The surface that the binder covered on its target, a CBM-cenC domain-containing protein from Bacilli, centered on a helix near the C-terminus. Nonpolar side chains lined this helix, with charged ones beside them and loops on either side. The binder was a 63-residue minibinder built from strands and a helix. All structures and binding effects described here were computed, not measured.

Target sequence: MSIYIDNKKLLSLPDLAGGGVNLFRNTYDFATWQYTPGKGDFEPASNHNSDSNHEFIQTKKVAHLWGNNSTEAKLLYTQPLHLEKGTYTVSFLARDNGPDPKNSSFGLELYSSYTNTHGGNPHGMTKSKLSNVWSSYSITFALPEQLTLADISLGHWGPQELIPGGSIYLTNLKLEKGPVATPWSPNPLDVLDEIEALKRTCSNFVESKPIGY

Starting binder sequence: MKEETIKAYLAGMVKKIDRTSDNTIDVHLPGGIVIPLEMSEEQADEFLELARKKYEKWKREQQ

Predicted complex (target, then binder):
């Protein structure tokens, strides 16, 4: 099965990473994603239909993170991700449920078995005050060398940033090469997987002989 | 030759599928990405019907 952009056949995922391609898998429904145990859930997007700006949610599910005096509540991407040297942007749609901007903190942490075993610091680290209205955010960071990431986490940390009984909601997660966020889109391999699944349910794929006579 | 455009919800990631002939279907993704499919006319009929059913299920779940 082949993928085309602007009528040009693409031969591999590196050819797709030239801008606007989501490098995260499964961001539509968070299949294969995880969260800090006891500190999260993946909720239907329809739970948010009364939220301001909910119409910008483009995914089936929303990650929900909550803190009850917790030091961390994080969304976790646990599939290996091989990134070349360069500039990358993580973008997302997010809100919290607090009226006070001091009640939330948000940051991207990039972990890999390489950085964890070699004394590296998280890449792309930032802190943001979240709005209580669905809003777009992005984090641009540079990798000075090729990196294989074992884990990627996005969330809040630190006791000074706890939201007692509070929540952070996020979706529309996209990791893309380049310094500028583009609108959310699924990783094309996720769509290929769904096409293959749909084809398996079709009964009219070639039959070579009668059955049941 | 059948040509039609339908709204479709293939895992919710696709809003449009164009049937471009009896045997060809283009699946359109955001960002100008197109996945061309080639199959028998009967397979294309069934594929599109299943895609419509997924879209109708998705529409019900949005309520």
């Amino acid at each position: 099965m082949s993928i085309y952009i602007d009528n040009k056949k693409l031969l591999s995922l590196p050819d797709l990473a030239g801008g606007g391609v989501n490098l995260f898998r499964n961001t539509y429904d968070f299949a294969t994603w995880q969260y800090t145990p006891g500190k999260g859930d993946f909720e239907p997007a329809s739970n948010h239909n009364s939220d301001s700006n909910h119409e910008f949610i483009q995914t089936k599910k929303v990650a929900h993170l909550w803190g009850n005096n917790s030091t961390e509540a994080k969304l976790l991407y646990t599939q290996p991700l091989h990134l070349e040297k360069g500039t990358y942007t993580v973008s997302f749609l997010a809100r919290d449920n607090g009226p006070d901007p001091k009640n939330s903190s948000f940051g991207l942490e990039l972990y890999s078995s390489y950085t964890n075993t070699h004394g590296g610091n998280p890449h792309g680290m930032t802190k943001s005050k979240l709005s209580n209205v669905w809003s777009s955010y992005s984090i641009t960071f540079a990798l000075p060398e090729q990196l294989t990431l074992a884990d990627i986490s996005l969330g809040h940390w630190g006791p000074q940033e706890l939201i007692p009984g509070g929540s952070i909601y996020l979706t529309n997660l996209k990791l893309e090469k380049g310094p500028v966020a583009t609108p959310w889109s699924p990783n094309p391999l996720d769509v290929l997987d769904e096409i293959e699944a749909l084809k398996r349910t079709c009964s009219n794929f070639v039959e070579s002989k009668p059955i049941g006579y | 030759m059948k040509e039609e455009t339908i709204k479709a919800y293939l895992a919710g990631m696709v809003k449009k599928i164009d049937r471009t002939s009896d045997n060809t279907i283009d699946v359109h993704l955001p960002g100008g990405i197109v996945i061309p499919l080639e199959m028998s006319e009967e397979q294309a009929d069934e594929f599109l019907e299943l895609a419509r059913k997924k879209y109708e299920k998705w529409k019900r779940e949005q309520q």

In the starting model, the binder's strands laid Leu10, Met13, Val27, Leu29, Ile35 and Leu37 over the region around target Val191 and Ile195. Its helix brought Phe47, Leu50 and Lys54 against target Leu198. Each variant was made from, and compared with, the best design so far, called the template. Substitutions always refer to the binder.

## Glu46Gln

Glu46, in the binder's helix, lay against target Cys202 and hydrogen-bonded to Ser203 and Asn204. The Glu46Gln variant scored level with the template and was not kept. Glutamine retained the Cys202 contact but lost the hydrogen bonds, suggesting that they contributed little, perhaps because water could replace them.

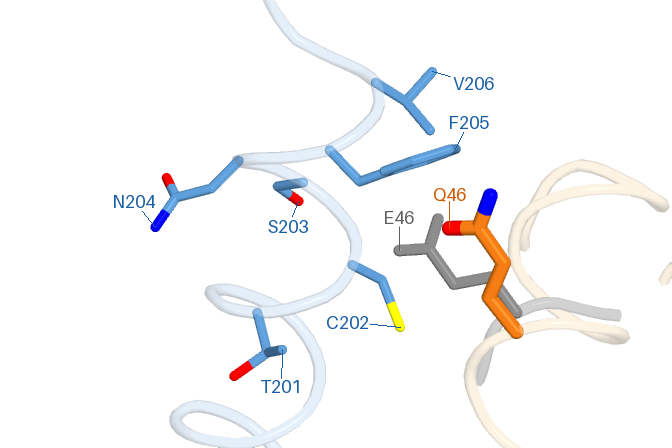
Glu46Gln near target Cys202, Ser203 and Asn204, with the old side chain gray, the new one orange and target residues blue, as in all close-ups. The close-ups each come from a single predicted structure, whose polar contacts are dashed; the text follows the consensus of the predictions, so the two can differ.

## Lys54Arg

Further along the helix, Lys54 rested against target Leu198. Lys54Arg was predicted to improve binding and entered the template. Arginine only grazed target Glu194 and Leu198, while binder Gly32 gained a backbone hydrogen bond with target Asp6. Arginine's broad, positively charged tip may have suited the nearby glutamate, and later models showed a salt bridge between them.

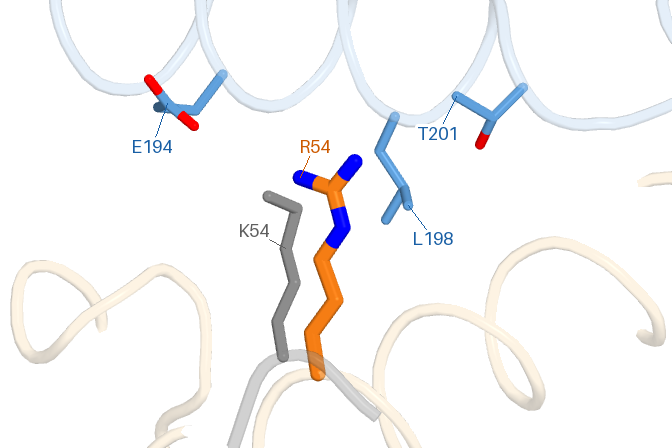
Lys54Arg beside target Glu194, Leu198 and Thr201.

## Met13Leu, Leu29Met and Phe47His

This variant combined Met13Leu, Leu29Met and Phe47His. Met13 had touched target Tyr28, Pro186, Val191 and Glu194; Leu29 had touched Pro188 and Val191; and Phe47 had covered Ile195, Leu198 and Lys199. The variant scored far below the template and was discarded. It could not be placed reliably on the target. Reshaping several nonpolar contacts, one with a more polar ring, probably spoiled the fit, but no single substitution could be blamed.

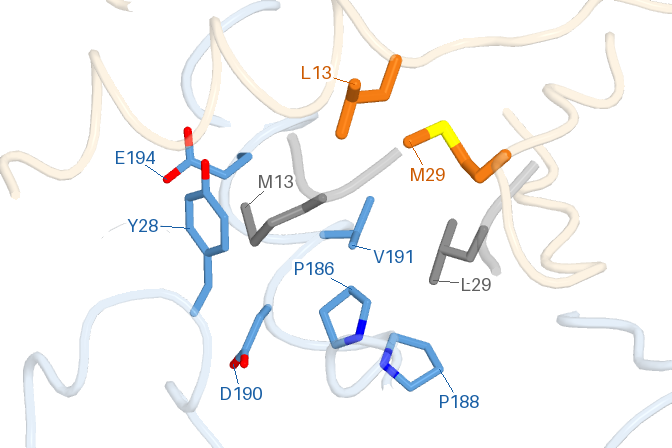
Met13Leu and Leu29Met near target Tyr28, Pro186, Pro188 and Val191, with the variant laid onto the template's pose.

## Gln43Glu

Gln43, in the binder's helix, had no persistent target contact in this template. Adding a negative charge through Gln43Glu was expected to hurt binding, so glutamine stayed. The glutamate found no partner either, and the contacts left the loss unexplained.

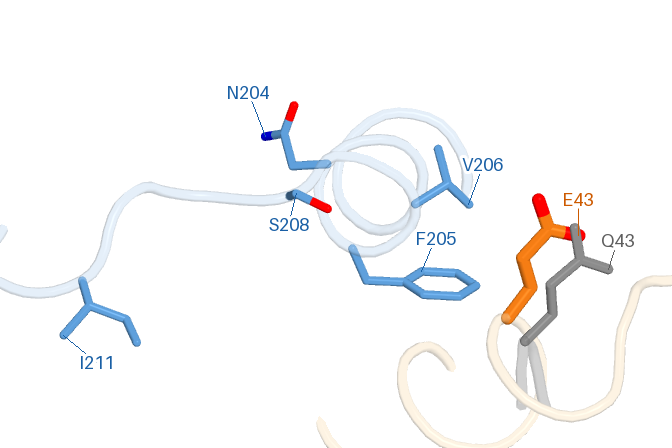
Gln43Glu with target Asn204, Phe205 and Val206.

## Asp26Tyr

Asp26 sat in the binder's third strand, clear of the target. Asp26Tyr was predicted to diminish binding and was dropped. Tyrosine also stayed out of reach, so any effect was presumably indirect, through the binder's own fold or charge.

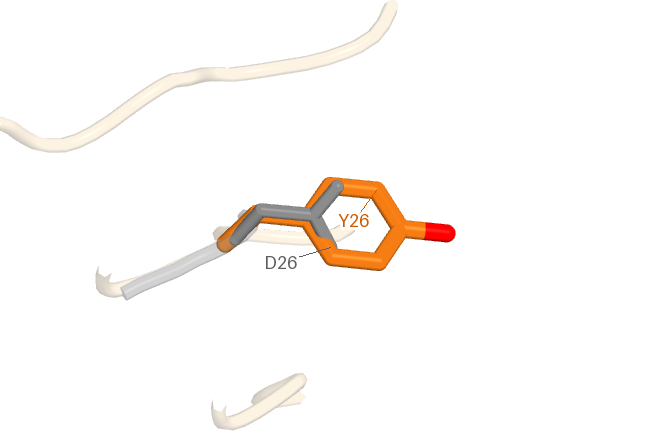
Asp26Tyr, with no target residue close enough to be drawn.

## Ile33Val, Met39Asp and Gln43Trp

Ile33Val shortened a fourth-strand residue that touched target Ile5, Val21 and Pro188. It came with Met39Asp and Gln43Trp, at positions then lacking regular target contacts. Together they were predicted to impair binding severely, and none was retained. No dependable binding arrangement emerged. Lost nonpolar contact, the new charge or tryptophan's bulk could each have contributed.

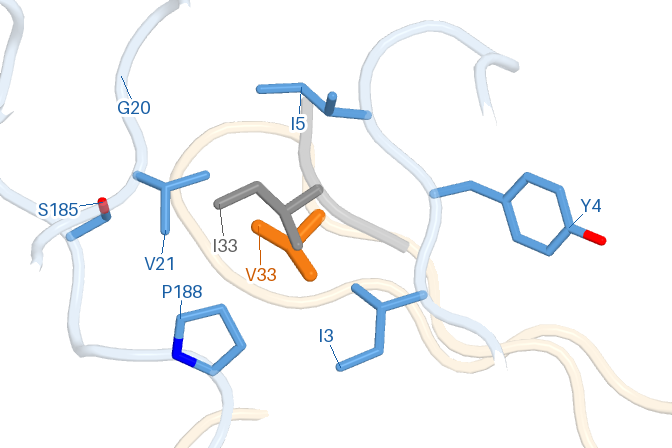
Ile33Val near target Ile5, Val21 and Pro188, with the variant laid onto the template's pose.

## Met39Ile

Met39, in the loop before the binder's helix, had no lasting hold on the target. Met39Ile scored below the template and was set aside. Isoleucine made no such contact either, but the binder moved: its Val14 reached target Glu194 and Leu198, while its Leu29 and Pro30 left target Pro188 and Pro186, respectively. A side chain branched close to the backbone may have constrained the loop and altered how the binder sat.

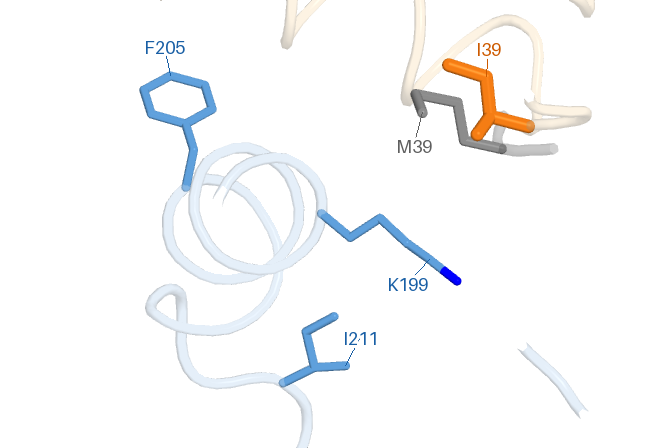
Met39Ile with target Lys199, Phe205 and Ile211.

## Glu42Asn

In the template, Glu42 at the start of the binder's helix did not consistently touch the target. Glu42Asn left predicted binding essentially unchanged and was not adopted. A backbone hydrogen bond to target Asn204 appeared, but another, between binder Ala11 and target Tyr28, disappeared. The gains and losses may have canceled.

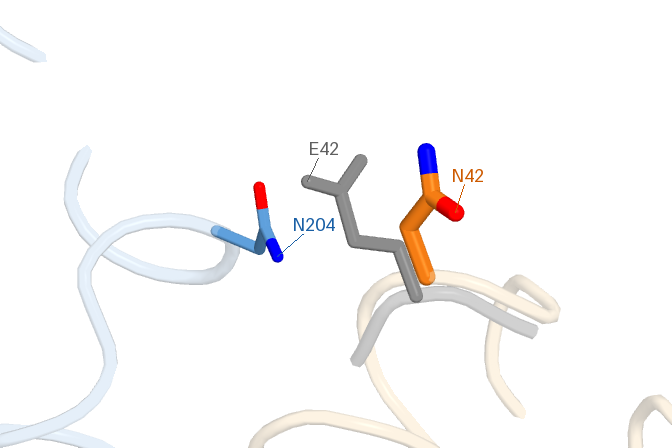
Glu42Asn beside target Asn204.

## Val14Glu

Val14, in the binder's second strand, brushed target Val191. The Val14Glu variant scored on a par with the template, which remained in place. Glutamate did not engage the target, and binder Ala11 traded its bond to Tyr28 for contacts with target Pro186, Val191 and Glu194. Position 14 seemed peripheral enough to tolerate a charge.

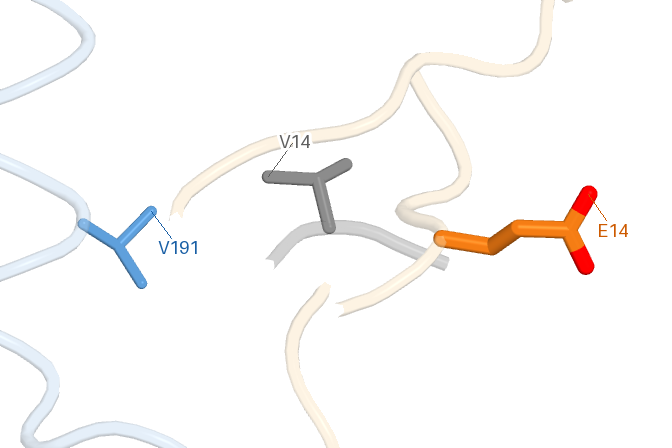
Val14Glu near target Val191.

## Phe47Trp

Phe47 projected from the binder's helix onto target Ile195, Leu198 and Lys199. Enlarging its ring through Phe47Trp was expected to hurt binding greatly, and phenylalanine was retained. The modeling gave no trustworthy placement for the variant. The site probably fitted a plain phenyl ring closely, a reading also consistent with the earlier variant containing histidine.

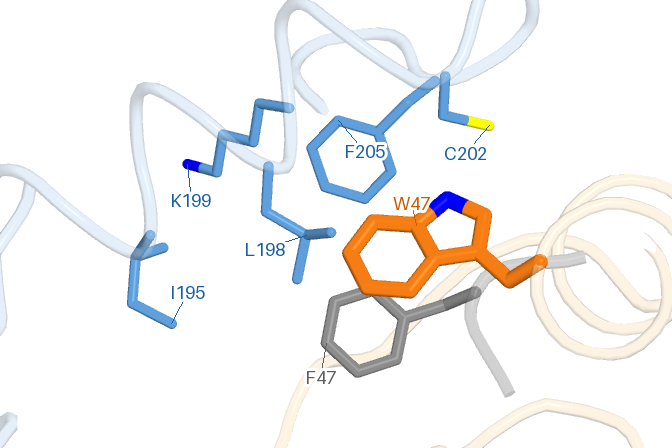
Phe47Trp among target Ile195, Leu198, Lys199, Cys202 and Phe205.

## Pro36Lys

Pro36, in the binder's fourth strand, leaned against target Tyr4. Pro36Lys was predicted to boost binding and was carried forward. Lysine kept the Tyr4 contact and formed a backbone-to-backbone hydrogen bond with target Ser2, while binder Ile35 reached target Met1. Proline lacks a backbone amide hydrogen, so replacing it probably let the binder's strand pair further along the target's N-terminal strand.

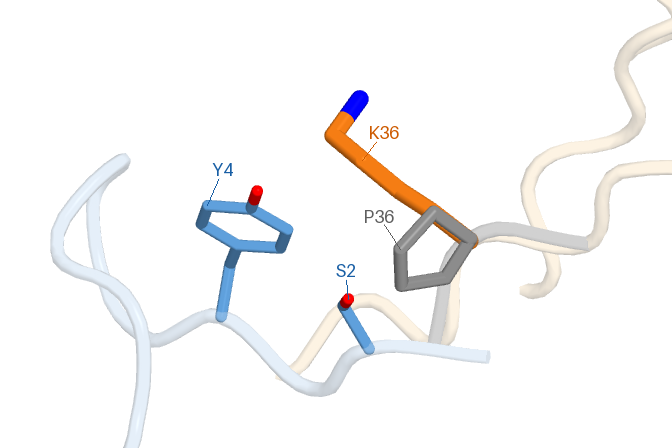
Pro36Lys alongside target Ser2 and Tyr4.

## Leu37Phe

The next binder residue, Leu37, touched target Met1 and Ile195. With Leu37Phe, the variant scored far below the template and was abandoned. Phenylalanine kept both partners and added target Leu192, but binder Ile35 lost contact with Ile195. The larger, rigid ring may have crowded the junction of the target's strand and helix.

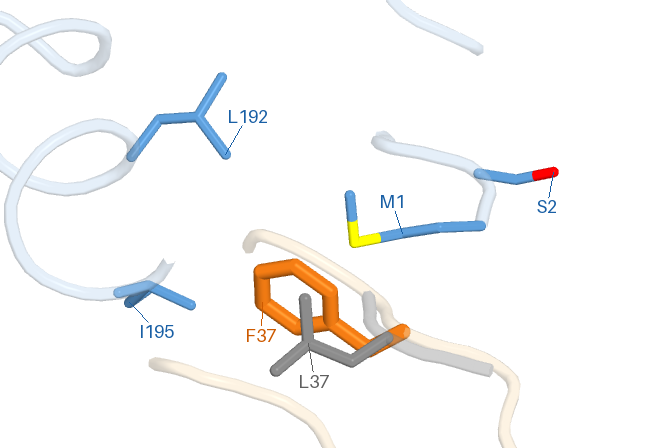
Leu37Phe among target Met1, Ser2, Leu192 and Ile195.

## Arg54Tyr

Arg54 by now formed a salt bridge with target Glu194 and lay against Leu198. Arg54Tyr was predicted to diminish binding sharply, so arginine stayed. Tyrosine preserved the Leu198 contact but could not supply the salt bridge. Together with the lysine comparison, this suggested that the position favored a positive charge, best presented by arginine.

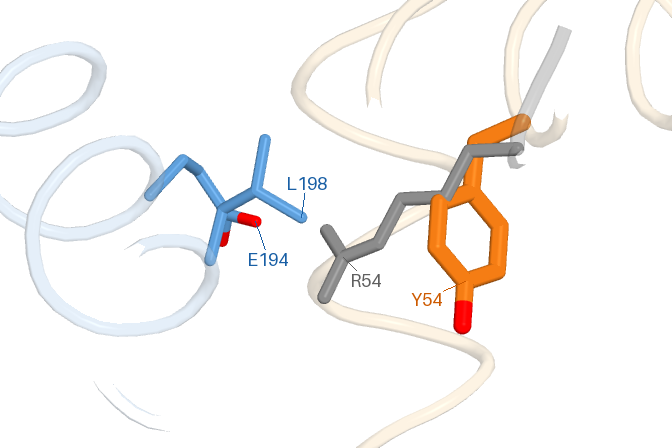
Arg54Tyr beside target Glu194 and Leu198.

## Leu50Ala

Leu50, midway along the binder's helix, contacted target Leu198 and Cys202. Trimming it through Leu50Ala was expected to help binding, and this variant became the template. Alanine still touched Leu198 but not Cys202, and binder Phe47 gained contact with target Phe205. A small, helix-favoring residue may have let the two surfaces settle together more comfortably.

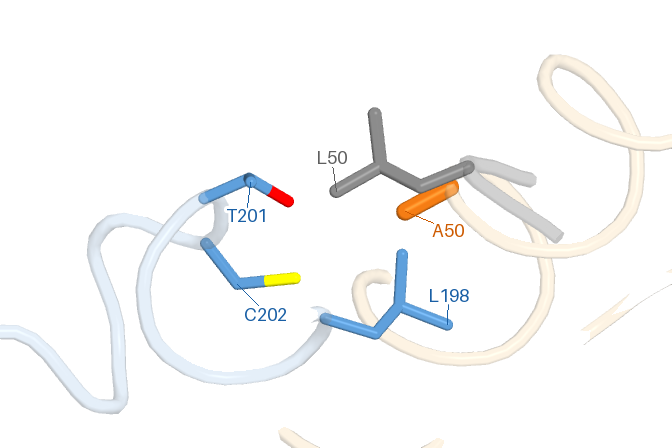
Leu50Ala facing target Leu198, Thr201 and Cys202.

## Gln43Phe

In this template, Gln43 hydrogen-bonded to the backbone of target Asn204 and touched both that residue and Phe205. Gln43Phe was predicted to impair binding and was not kept. The ring spread across target Lys199, Cys202, Asn204 and Phe205, but the hydrogen bond vanished and binder Met39 and Phe47 lost contact with Phe205. Its added contacts apparently came at its neighbors' expense.

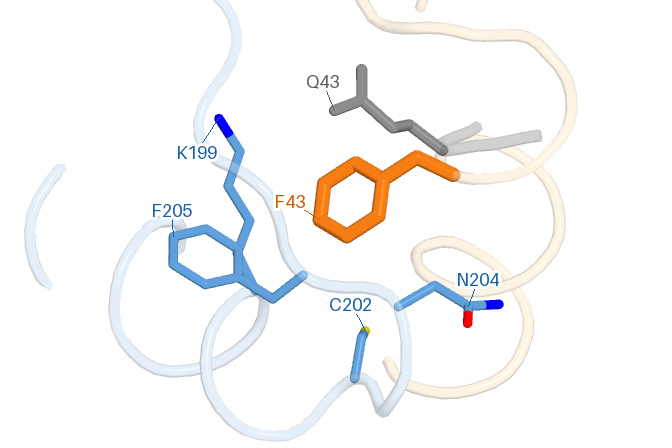
Gln43Phe among target Lys199, Cys202, Asn204 and Phe205.

## Gly12Tyr

Gly12, in the turn between the binder's first two strands, skimmed target Tyr28. The Gly12Tyr variant scored below the template, and glycine remained. Tyrosine reached target Tyr28, Pro186, Asp190, Val191 and Glu194, while binder Met13 lost Tyr28, Asp190 and Val191. The ring seemed largely to displace methionine, and losing glycine's flexibility may also have strained the turn.

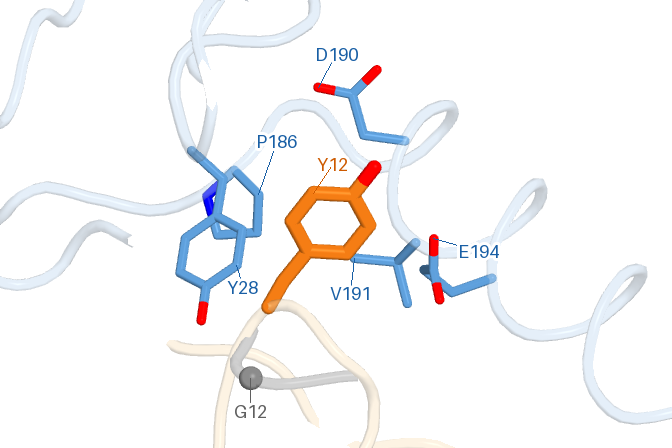
Gly12Tyr near target Tyr28, Pro186, Asp190, Val191 and Glu194.

## Lys15Tyr, Gly31Gln and Gln43Glu

This variant joined Lys15Tyr, Gly31Gln and Gln43Glu. Lys15, in the second strand, had no sustained target contact; Gly31, in a loop, lightly touched target Ile5 and Asp6; and Gln43 engaged Asn204 and Phe205. The combination was predicted to improve binding, and all three entered the template.

Tyr15 covered target Val191, and Gln31 lay along target Gly19, Gly20 and Val21, while Glu43 gave up glutamine's contacts. Binder Leu10 also reached Val191 and Ala11 bonded to Glu194, as Met13 withdrew from target Tyr28, Asp190 and Val191. Since Gln43Glu alone had scored below an earlier template, the gain plausibly came from the other substitutions, although neither was tested alone.

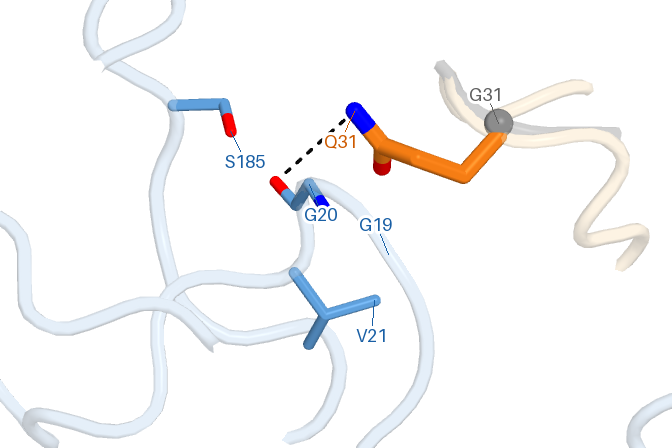
Gly31Gln near target Gly19, Gly20, Val21 and Ser185, with the old binder laid onto the new pose.

## Lys7Glu

Lys7, in the binder's first strand, lay away from the target. Reversing its charge through Lys7Glu made no appreciable difference to predicted binding, and the template stood. Glutamate was equally remote, which probably explained the tolerance.

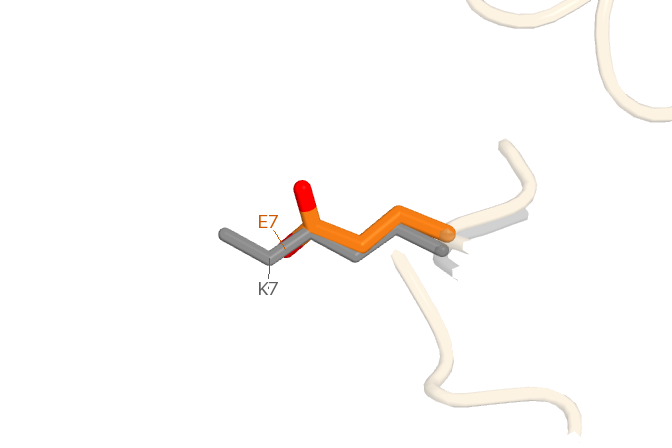
Lys7Glu, with no target residue near enough to be drawn.

## The final design and the target's preferences

The best design carried Lys15Tyr, Gly31Gln, Pro36Lys, Gln43Glu, Leu50Ala and Lys54Arg. It scored far above the starting binder, and its interface was modeled with confidence.

Final binder sequence: MKEETIKAYLAGMVYKIDRTSDNTIDVHLPQGIVIKLEMSEEEADEFLEAARKRYEKWKREQQ

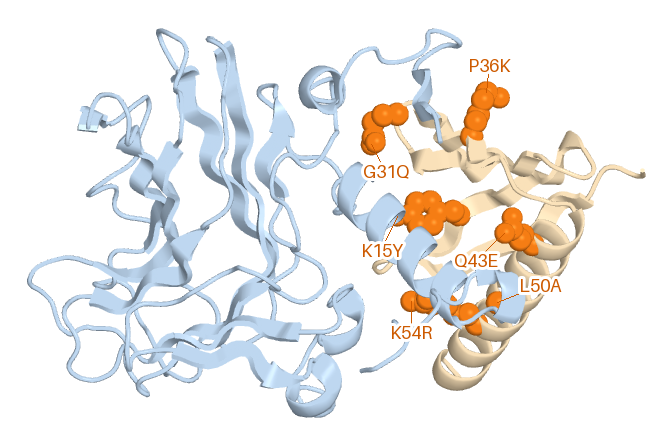
The final complex, with the target pale blue, the binder pale orange and side chains that differ from the start as orange spheres.

The predictions favored a closely fitted nonpolar cover for target Val191, Leu192, Ile195 and Leu198. Binder Leu10, Val27, Leu29, Ile35 and Leu37 supplied aliphatic side chains, joined by Tyr15 over Val191. On the binder's helix, the preferred set was phenylalanine at 47, a small alanine at 50, and arginine at 54 to pair with target Glu194.

Beside this patch, the models favored strand pairing, with the backbones of binder Gly32, Val34 and Lys36 bonded to target Asp6, Tyr4 and Ser2. Position 36 therefore appeared to need a free backbone amide, which proline could not offer. Gln31 extended the interface onto the target's loop at Gly19 to Val21, though its own contribution remained uncertain.

The predictions argued against bulkier rings at binder positions 12, 37, 43 and 47, against isoleucine at 39 or tyrosine at 26, and against losing the charge at 54. Substitutions at 7, 14, 42 and 46 mattered little. Overall, predicted binding favored side chains sized to leave their neighbors' contacts intact, along with a well-placed salt bridge and a paired strand edge.